# Designing a minibinder against a PhnB-like protein

The target is a PhnB-like domain-containing protein from Rhodobacterales.

Target sequence: MHPIPYVFFKDQCRPAFERYGQTFGAPPEFMNFADMPDETRAQMPNMPTDAVMHGAVRIGEGWLYGSDDPSGETPAMNGVNIHVELDDEAETRRVWDALSEGADIRMPLEPTFWAPLFGTMTDRFGVRWMIAQKPDQPA

Starting binder: SDEKLKKALKKLFYETMIEAFLAYRKAKNKEELKKAMKIILERAKKHAEDIADKDSSDNAEEKKDKFLRVFKSLLDWLIEKLQ

The two are predicted to dock like this:
Amino acid sequence: MHPIPYVFFKDQCRPAFERYGQTFGAPPEFMNFADMPDETRAQMPNMPTDAVMHGAVRIGEGWLYGSDDPSGETPAMNGVNIHVELDDEAETRRVWDALSEGADIRMPLEPTFWAPLFGTMTDRFGVRWMIAQKPDQPA
Amino acid sequence: SDEKLKKALKKLFYETMIEAFLAYRKAKNKEELKKAMKIILERAKKHAEDIADKDSSDNAEEKKDKFLRVFKSLLDWLIEKLQ
């Protein structure tokens, strides 16, 4: 079994997962509020029409899940990061650039003593990332 | 109270709805999904009964019954949606 991060958004699940799908190479899948039964939608009268009730996006061999939180009380993501390692410099910089547009950069993408490239940010959707280039394997 | 009851049932509905979506995503066919949904509905019924039994509101039983009817409708919709 594998852990799958499940991220709650106030209202940004769709644009976030669309960006992640473009970044990681597979379109997201959505369960839309607008498609649910009328009686079910009536239980959430303040939910935006375009809300995502369940979303999934492939990231490498794993998944990220998420949804828009109907309570409207989802706190900022804190103390947790989604960590992704890429195979080479070009892919690492491409993924970083795609995710960091409009982001709050916590550590810029730079070489460290443990990774050829490493950086951290909170993206414009509120998701916290740690992006690294895989270190070379020892000989 | 009426506000406490409403808040508790809304929270239960949201949490159980996520569980239903995860079951839908993992099910390989309608038979497997129906088995999962039976378990989910039974658990939701028990929790809703506990919430209603602990509440002093005049309409607690009625709100519990509405919760279960609406939730079952969602589960049936998910079963029909699976190919």

All structures and binding outcomes here are computed predictions, not experimental measurements.

## 1. Tyr14Met and Tyr24Trp

Q: What do Tyr14Met and Tyr24Trp do in the binder's first helix?

A: The prediction is about even, so the starting design remains the parent, the best design so far. Binder position 14 trades target Pro70 for Met44, while Trp24 rests on target Met31 as tyrosine did. The old and new nonpolar contacts may be roughly equivalent.

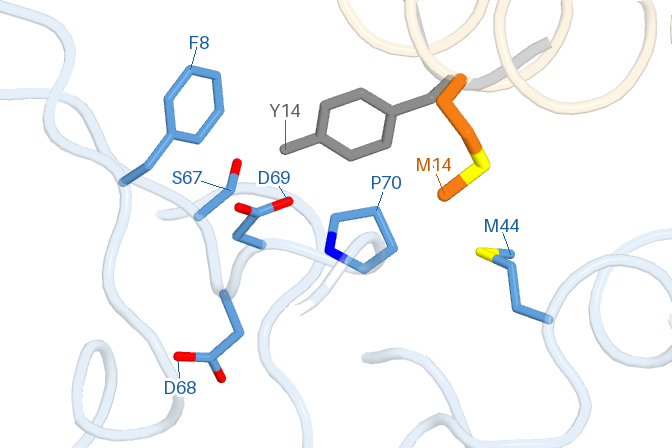
Tyr14Met near target Met44 and Pro70, with the old side chain gray, the new one orange and target residues blue. These views use one predicted model apiece and draw its polar contacts as dashes; the description keeps to bonds found in a majority of the models.

## 2. Arg25Gln and Leu74Phe

Q: How does Arg25Gln in helix 1 fare with Leu74Phe in helix 3?

A: The mutant ranks higher and becomes the parent. Gln25 gives up arginine's salt bridge to target Glu29 and hydrogen bond to Tyr65, but hydrogen-bonds to His54. Binder Phe74 keeps target Thr40 and adds Met36. Either substitution could be responsible.

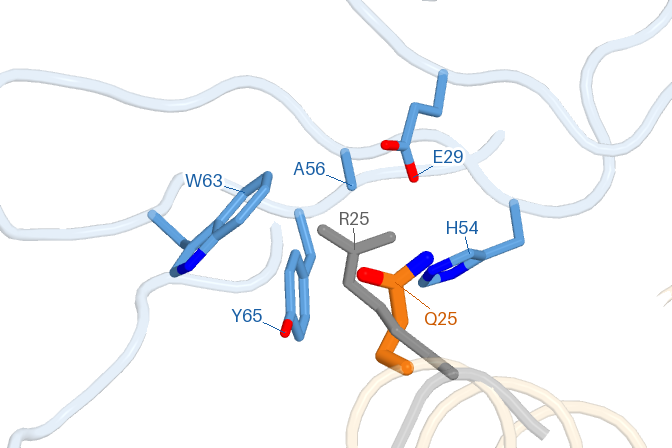
Arg25Gln beside target Glu29, His54 and Tyr65.

## 3. Tyr24Leu and Gln25Tyr

Q: What about the helix 1 neighbors Tyr24Leu and Gln25Tyr?

A: The calculation strongly disfavors them. Leu24 loses tyrosine's contact with target Met31. Binder Tyr25 lies against target His54 and Ala56 without glutamine's hydrogen bond, suggesting that bulk cannot replace that polar link.

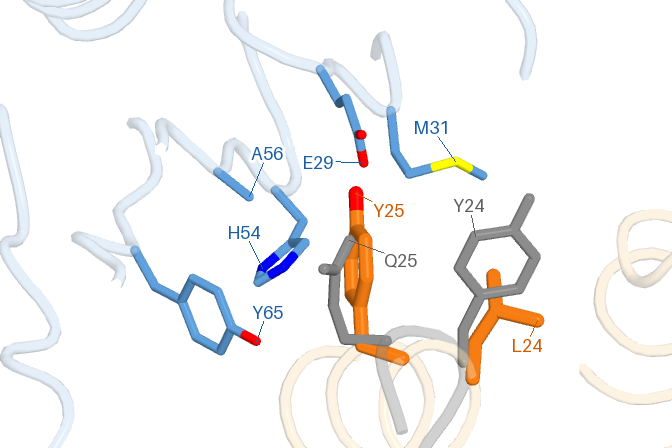
Gln25Tyr and Tyr24Leu with target Met31, His54 and Ala56.

## 4. Val70Thr and Trp77Val

Q: How does helix 3 respond to Val70Thr and Trp77Val?

A: This mutant comes out behind in the prediction. Binder Trp77 spans target Asp35, Met36 and Pro37 and hydrogen-bonds to the Asp35 backbone. Valine, small and without a side-chain donor, reaches only Pro37. Binder Thr70 gains a hydrogen bond to target Glu39 but loses Gln43.

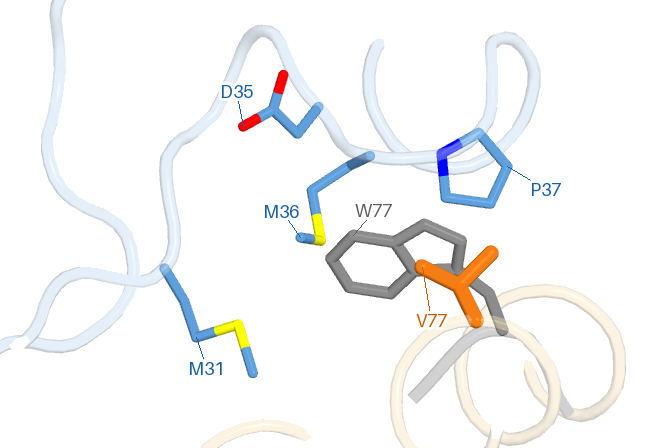
Trp77Val beside target Asp35, Met36 and Pro37.

## 5. Met17Gln, Ile18Lys and Leu22Arg

Q: What happens with Met17Gln, Ile18Lys and Leu22Arg along helix 1?

A: The trio ranks lower than the parent. Gln17 loses target Met53, and binder Arg22 only grazes target Tyr65, where leucine met both Tyr6 and Tyr65. Although binder Lys18 adds hydrogen bonds to target Tyr6 and Ser67, this surface seems to prefer nonpolar partners.

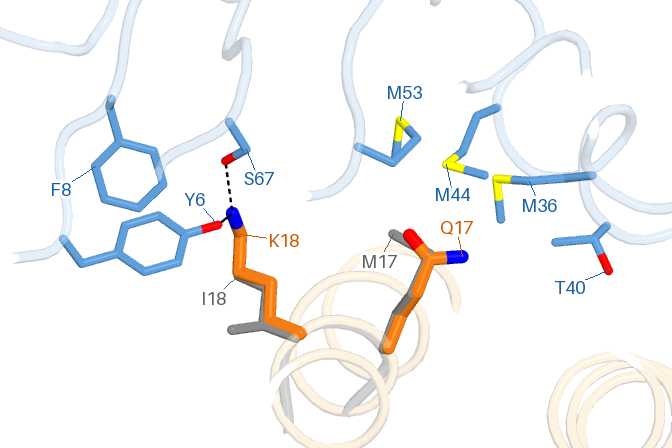
Met17Gln and Ile18Lys among target Tyr6, Phe8, Met44, Met53 and Ser67.

## 6. Gln25Tyr and Val70Asn

Q: Where does Gln25Tyr land when paired with Val70Asn?

A: It lands behind the parent in the prediction. Tyr25 again lacks the hydrogen bond to target His54, though it reaches Met31. Binder Asn70 keeps target Glu39 but drops Gln43. Either loss may contribute.

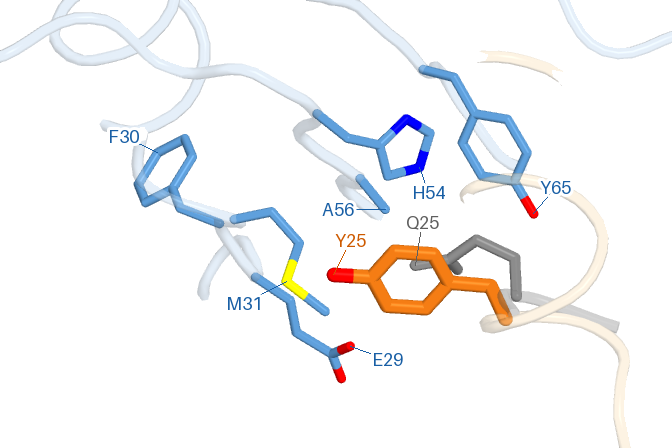
Gln25Tyr near target Met31, His54 and Tyr65.

## 7. Phe21Met and Phe74Met

Q: What follows from Phe21Met in helix 1 and Phe74Met in helix 3?

A: The pair is disfavored by the calculation. Met21 holds target Met31 and His54 but loses Met53, while binder position 74 keeps its partners. A flexible chain probably covers the site at position 21 less well than a flat ring.

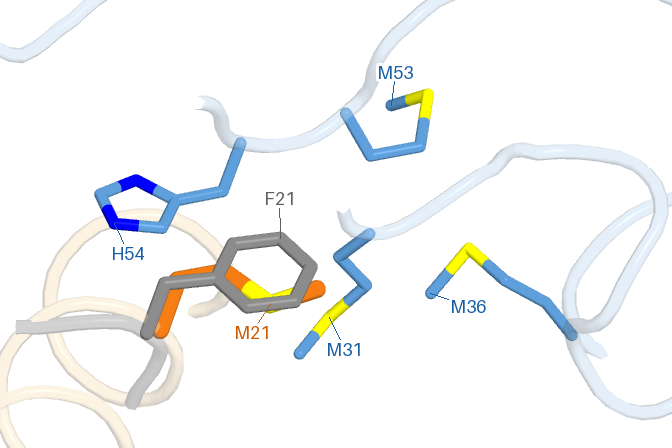
Phe21Met with target Met31, Met53 and His54.

## 8. Gln25Met and Leu78Phe

Q: How do Gln25Met and, in helix 3, Leu78Phe compare with the parent?

A: They rank far lower, and the binder cannot be placed reliably, so its new contacts are unknown. Methionine cannot reproduce glutamine's hydrogen bond to target His54, and phenylalanine might crowd leucine's spot on target Met31, but both explanations are conjecture.

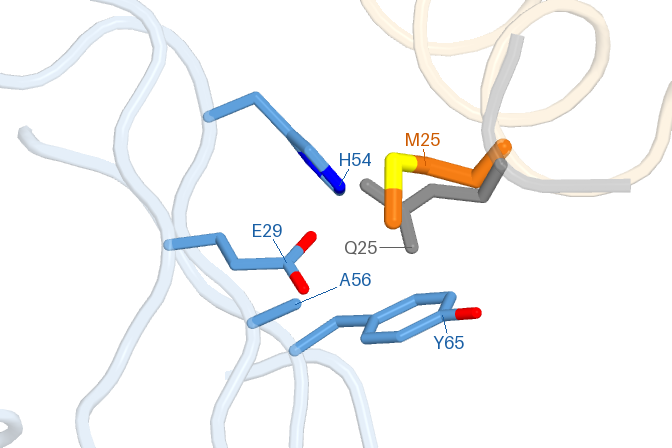
Gln25Met near target Glu29, His54 and Tyr65.

## 9. Phe13Val and Met17Phe

Q: What if Phe13Val and Met17Phe shift an aromatic ring along helix 1?

A: The prediction puts this mutant behind. Val13 loses target Thr40 and finds no lasting partner. Binder Phe17 picks up target Met36 and Thr40 and keeps Met44, but leaves Met53. The relocated ring apparently does not make up the difference.

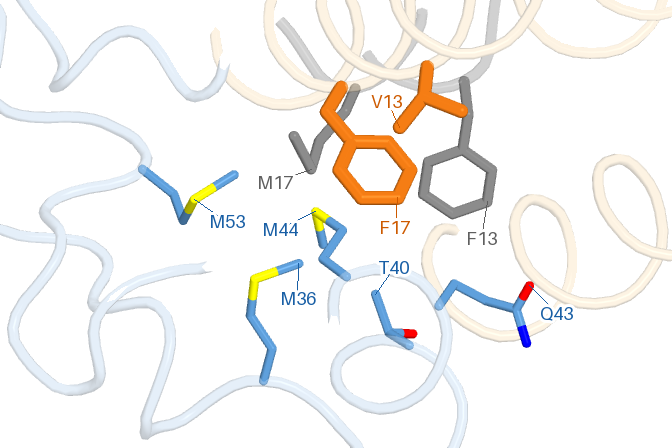
Met17Phe and Phe13Val among target Met36, Thr40, Met44 and Met53.

## 10. Phe13Leu and Ile18Phe

Q: What if Phe13Leu and Ile18Phe move the ring to position 18?

A: The calculation favors this mutant, making it the parent. Phe18 meets target Tyr6 as well as Phe8, isoleucine's partner, plausibly a good aromatic match. Binder position 13 moves from target Thr40 to Gln43, and binder Met17 exchanges target Met53 for Met36 and Thr40. The credit cannot be separated.

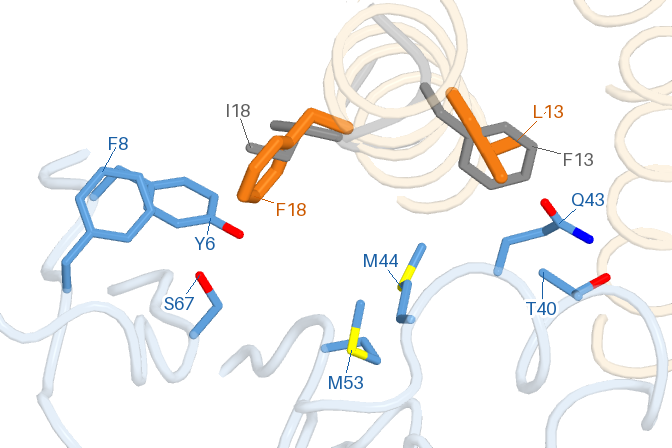
Ile18Phe and Phe13Leu with target Tyr6, Phe8, Thr40 and Gln43.

## 11. Lys10Arg, Lys54Glu and Val70Ile

Q: What comes of Lys10Arg, Lys54Glu and Val70Ile, in helices 1, 2 and 3 respectively?

A: They come out ahead in the prediction and are all kept. Where lysine only brushed the target, Arg10 hydrogen-bonds to the backbone and side chain of target Gln43. Binder Ile70 also reaches that glutamine while retaining target Glu39 and Thr40. Binder position 54 makes no stable target contact either way, so the gain may center on target Gln43.

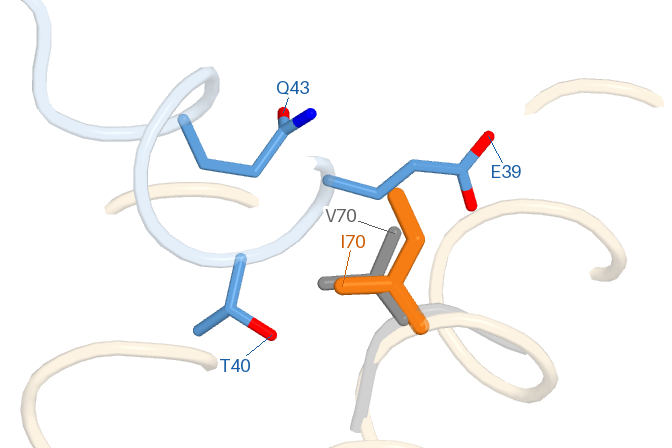
Val70Ile beside target Glu39, Thr40 and Gln43.

## 12. Phe21Ala, Ser73Pro and Lys81Ile

Q: How does the parent take Phe21Ala, Ser73Pro and Lys81Ile?

A: The mutant falls far behind in the prediction. Without the ring, position 21 loses target Met31 and Met53, and binder position 81 also lets go of target Met31. Binder Pro73, like serine, only skims the target, but proline may distort helix 3.

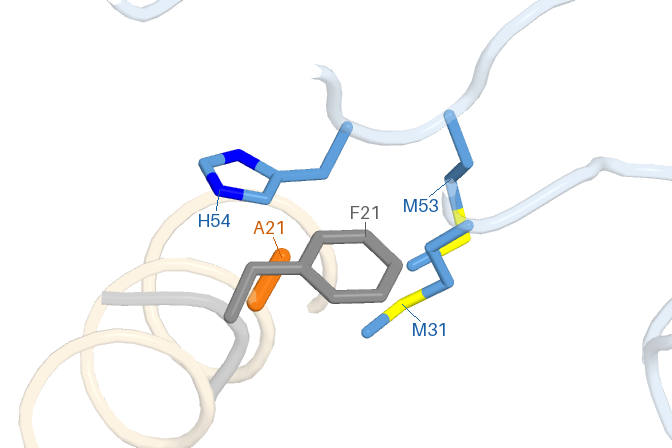
Phe21Ala with target Met31, Met53 and His54.

## 13. Ile70Thr and Phe74Glu

Q: What is the effect of Ile70Thr and Phe74Glu in helix 3?

A: They are heavily disfavored by the calculation, which finds no trustworthy arrangement of the complex. Both original side chains lie against target Thr40. Burying polar groups there, especially a negative charge near target Glu39, is probably costly.

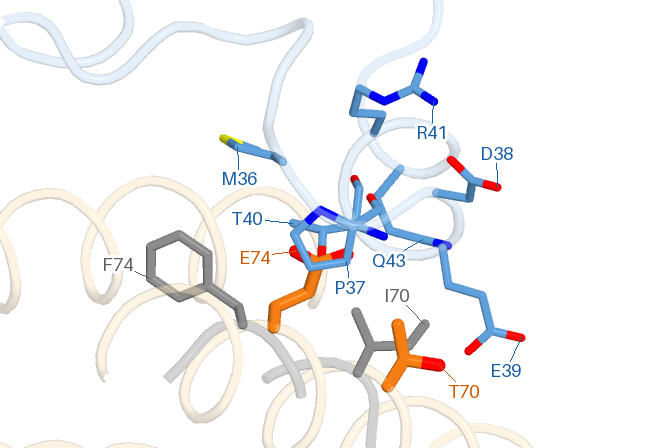
Ile70Thr and Phe74Glu, overlaid on the parent's pose, near target Met36, Glu39 and Thr40.

## 14. Phe74Leu and Leu78Val

Q: What does trimming side chains with Phe74Leu and Leu78Val do?

A: The mutant ranks higher and replaces the parent. Leu74, the starting residue, now only grazes target Thr40, and binder Val78 loosens from target Met31, so local contacts do not explain the gain. The binder may settle differently: its Met17, Phe67 and Trp77 pick up target Met53, Gln43 and Met31 respectively, though its Arg69 loses a salt bridge to target Glu39.

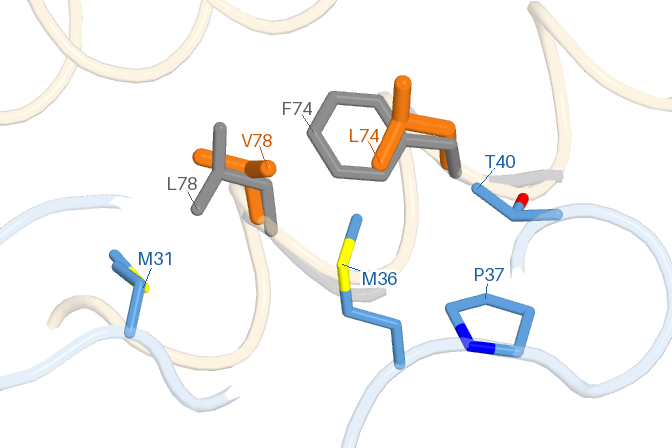
Phe74Leu and Leu78Val near target Met31, Met36, Pro37 and Thr40.

## 15. Tyr24Phe and Asp58Glu

Q: How do the conservative substitutions Tyr24Phe and Asp58Glu fare?

A: Together they rank lower. Phe24 still touches target Met31 but lacks the hydroxyl that hydrogen-bonds to target Glu29 in this parent. Binder position 58, in a loop, has no lasting target contact before or after, making the hydroxyl the likelier cause.

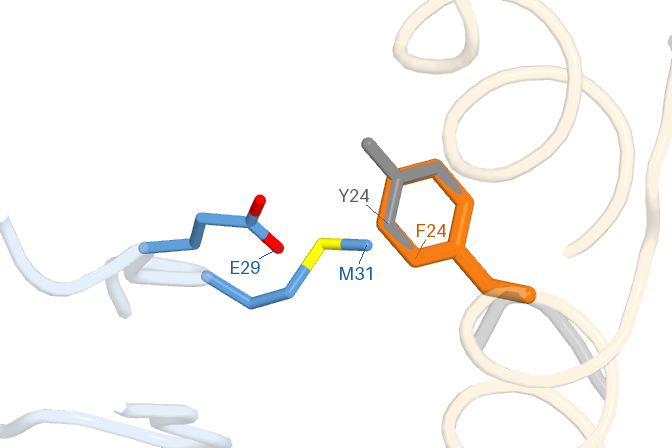
Tyr24Phe beside target Glu29 and Met31.

## 16. Met17Glu, Tyr24Lys and Val78Phe

Q: What results from Met17Glu, Tyr24Lys and Val78Phe?

A: The prediction places them far behind the parent. Glu17 loses target Met44 and Met53, probably because a charge suits that greasy patch poorly. Binder Lys24 hardly reaches tyrosine's partners, target Glu29 and Met31. Binder Phe78 does sit more firmly on target Met31, but binder Gln25 loses target His54.

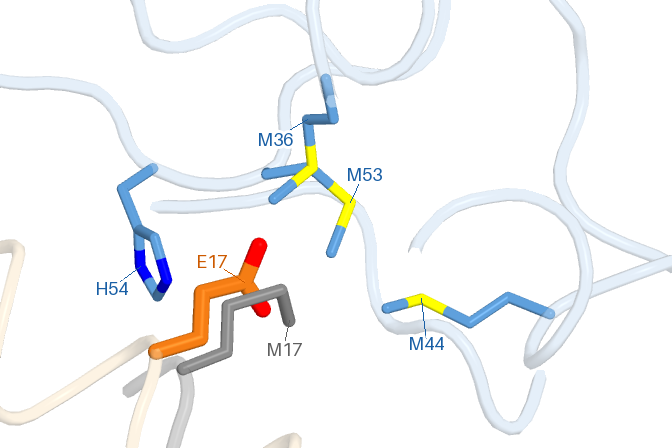
Met17Glu among target Met36, Met44, Met53 and His54.

## The resulting design

Mutant 14 is the overall best, ranking far above the start with a confidently predicted interface. It carries Lys10Arg, Phe13Leu, Ile18Phe, Arg25Gln, Lys54Glu, Val70Ile and Leu78Val.

Final sequence: SDEKLKKALRKLLYETMFEAFLAYQKAKNKEELKKAMKIILERAKKHAEDIADEDSSDNAEEKKDKFLRIFKSLLDWVIEKLQ

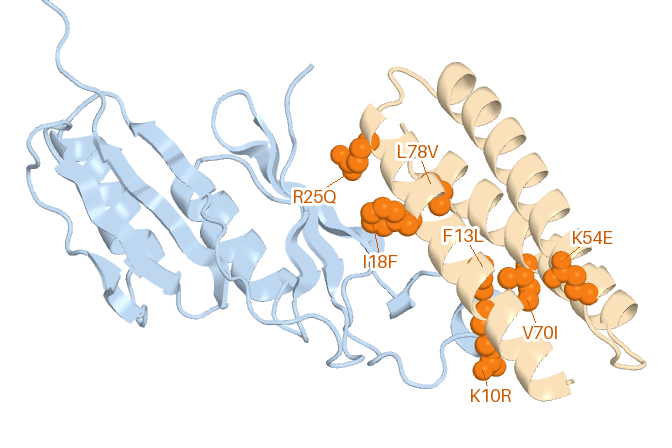
The final complex, with the target pale blue, the binder pale orange and side chains that differ from the start as orange spheres.

## What this target wants

Every mutant combines substitutions, so preferences at single positions are inferences.

The predictions favor a nonpolar center on helix 1: flexible Met17 among the target's methionines, aromatic Phe18 against target Tyr6, a phenylalanine at binder position 21 across target Met31, Met53 and His54, and binder Leu22 on target Tyr65.

Around that center, they favor hydrogen bonds from binder Arg10, Tyr24 and Gln25 to target Gln43, Glu29 and His54 respectively. On helix 3, they favor nonpolar Ile70 against target Glu39, Thr40 and Gln43, and the binder's broad Trp77 over target Asp35 to Pro37. Modest nonpolar side chains suffice at binder positions 74 and 78.

The predictions argue against polar or charged residues at binder positions 17, 18, 22, 70 and 74, smaller side chains at 21 and 77, removing the hydroxyl at 24, tyrosine or methionine at 25, phenylalanine at 78, and proline within helix 3.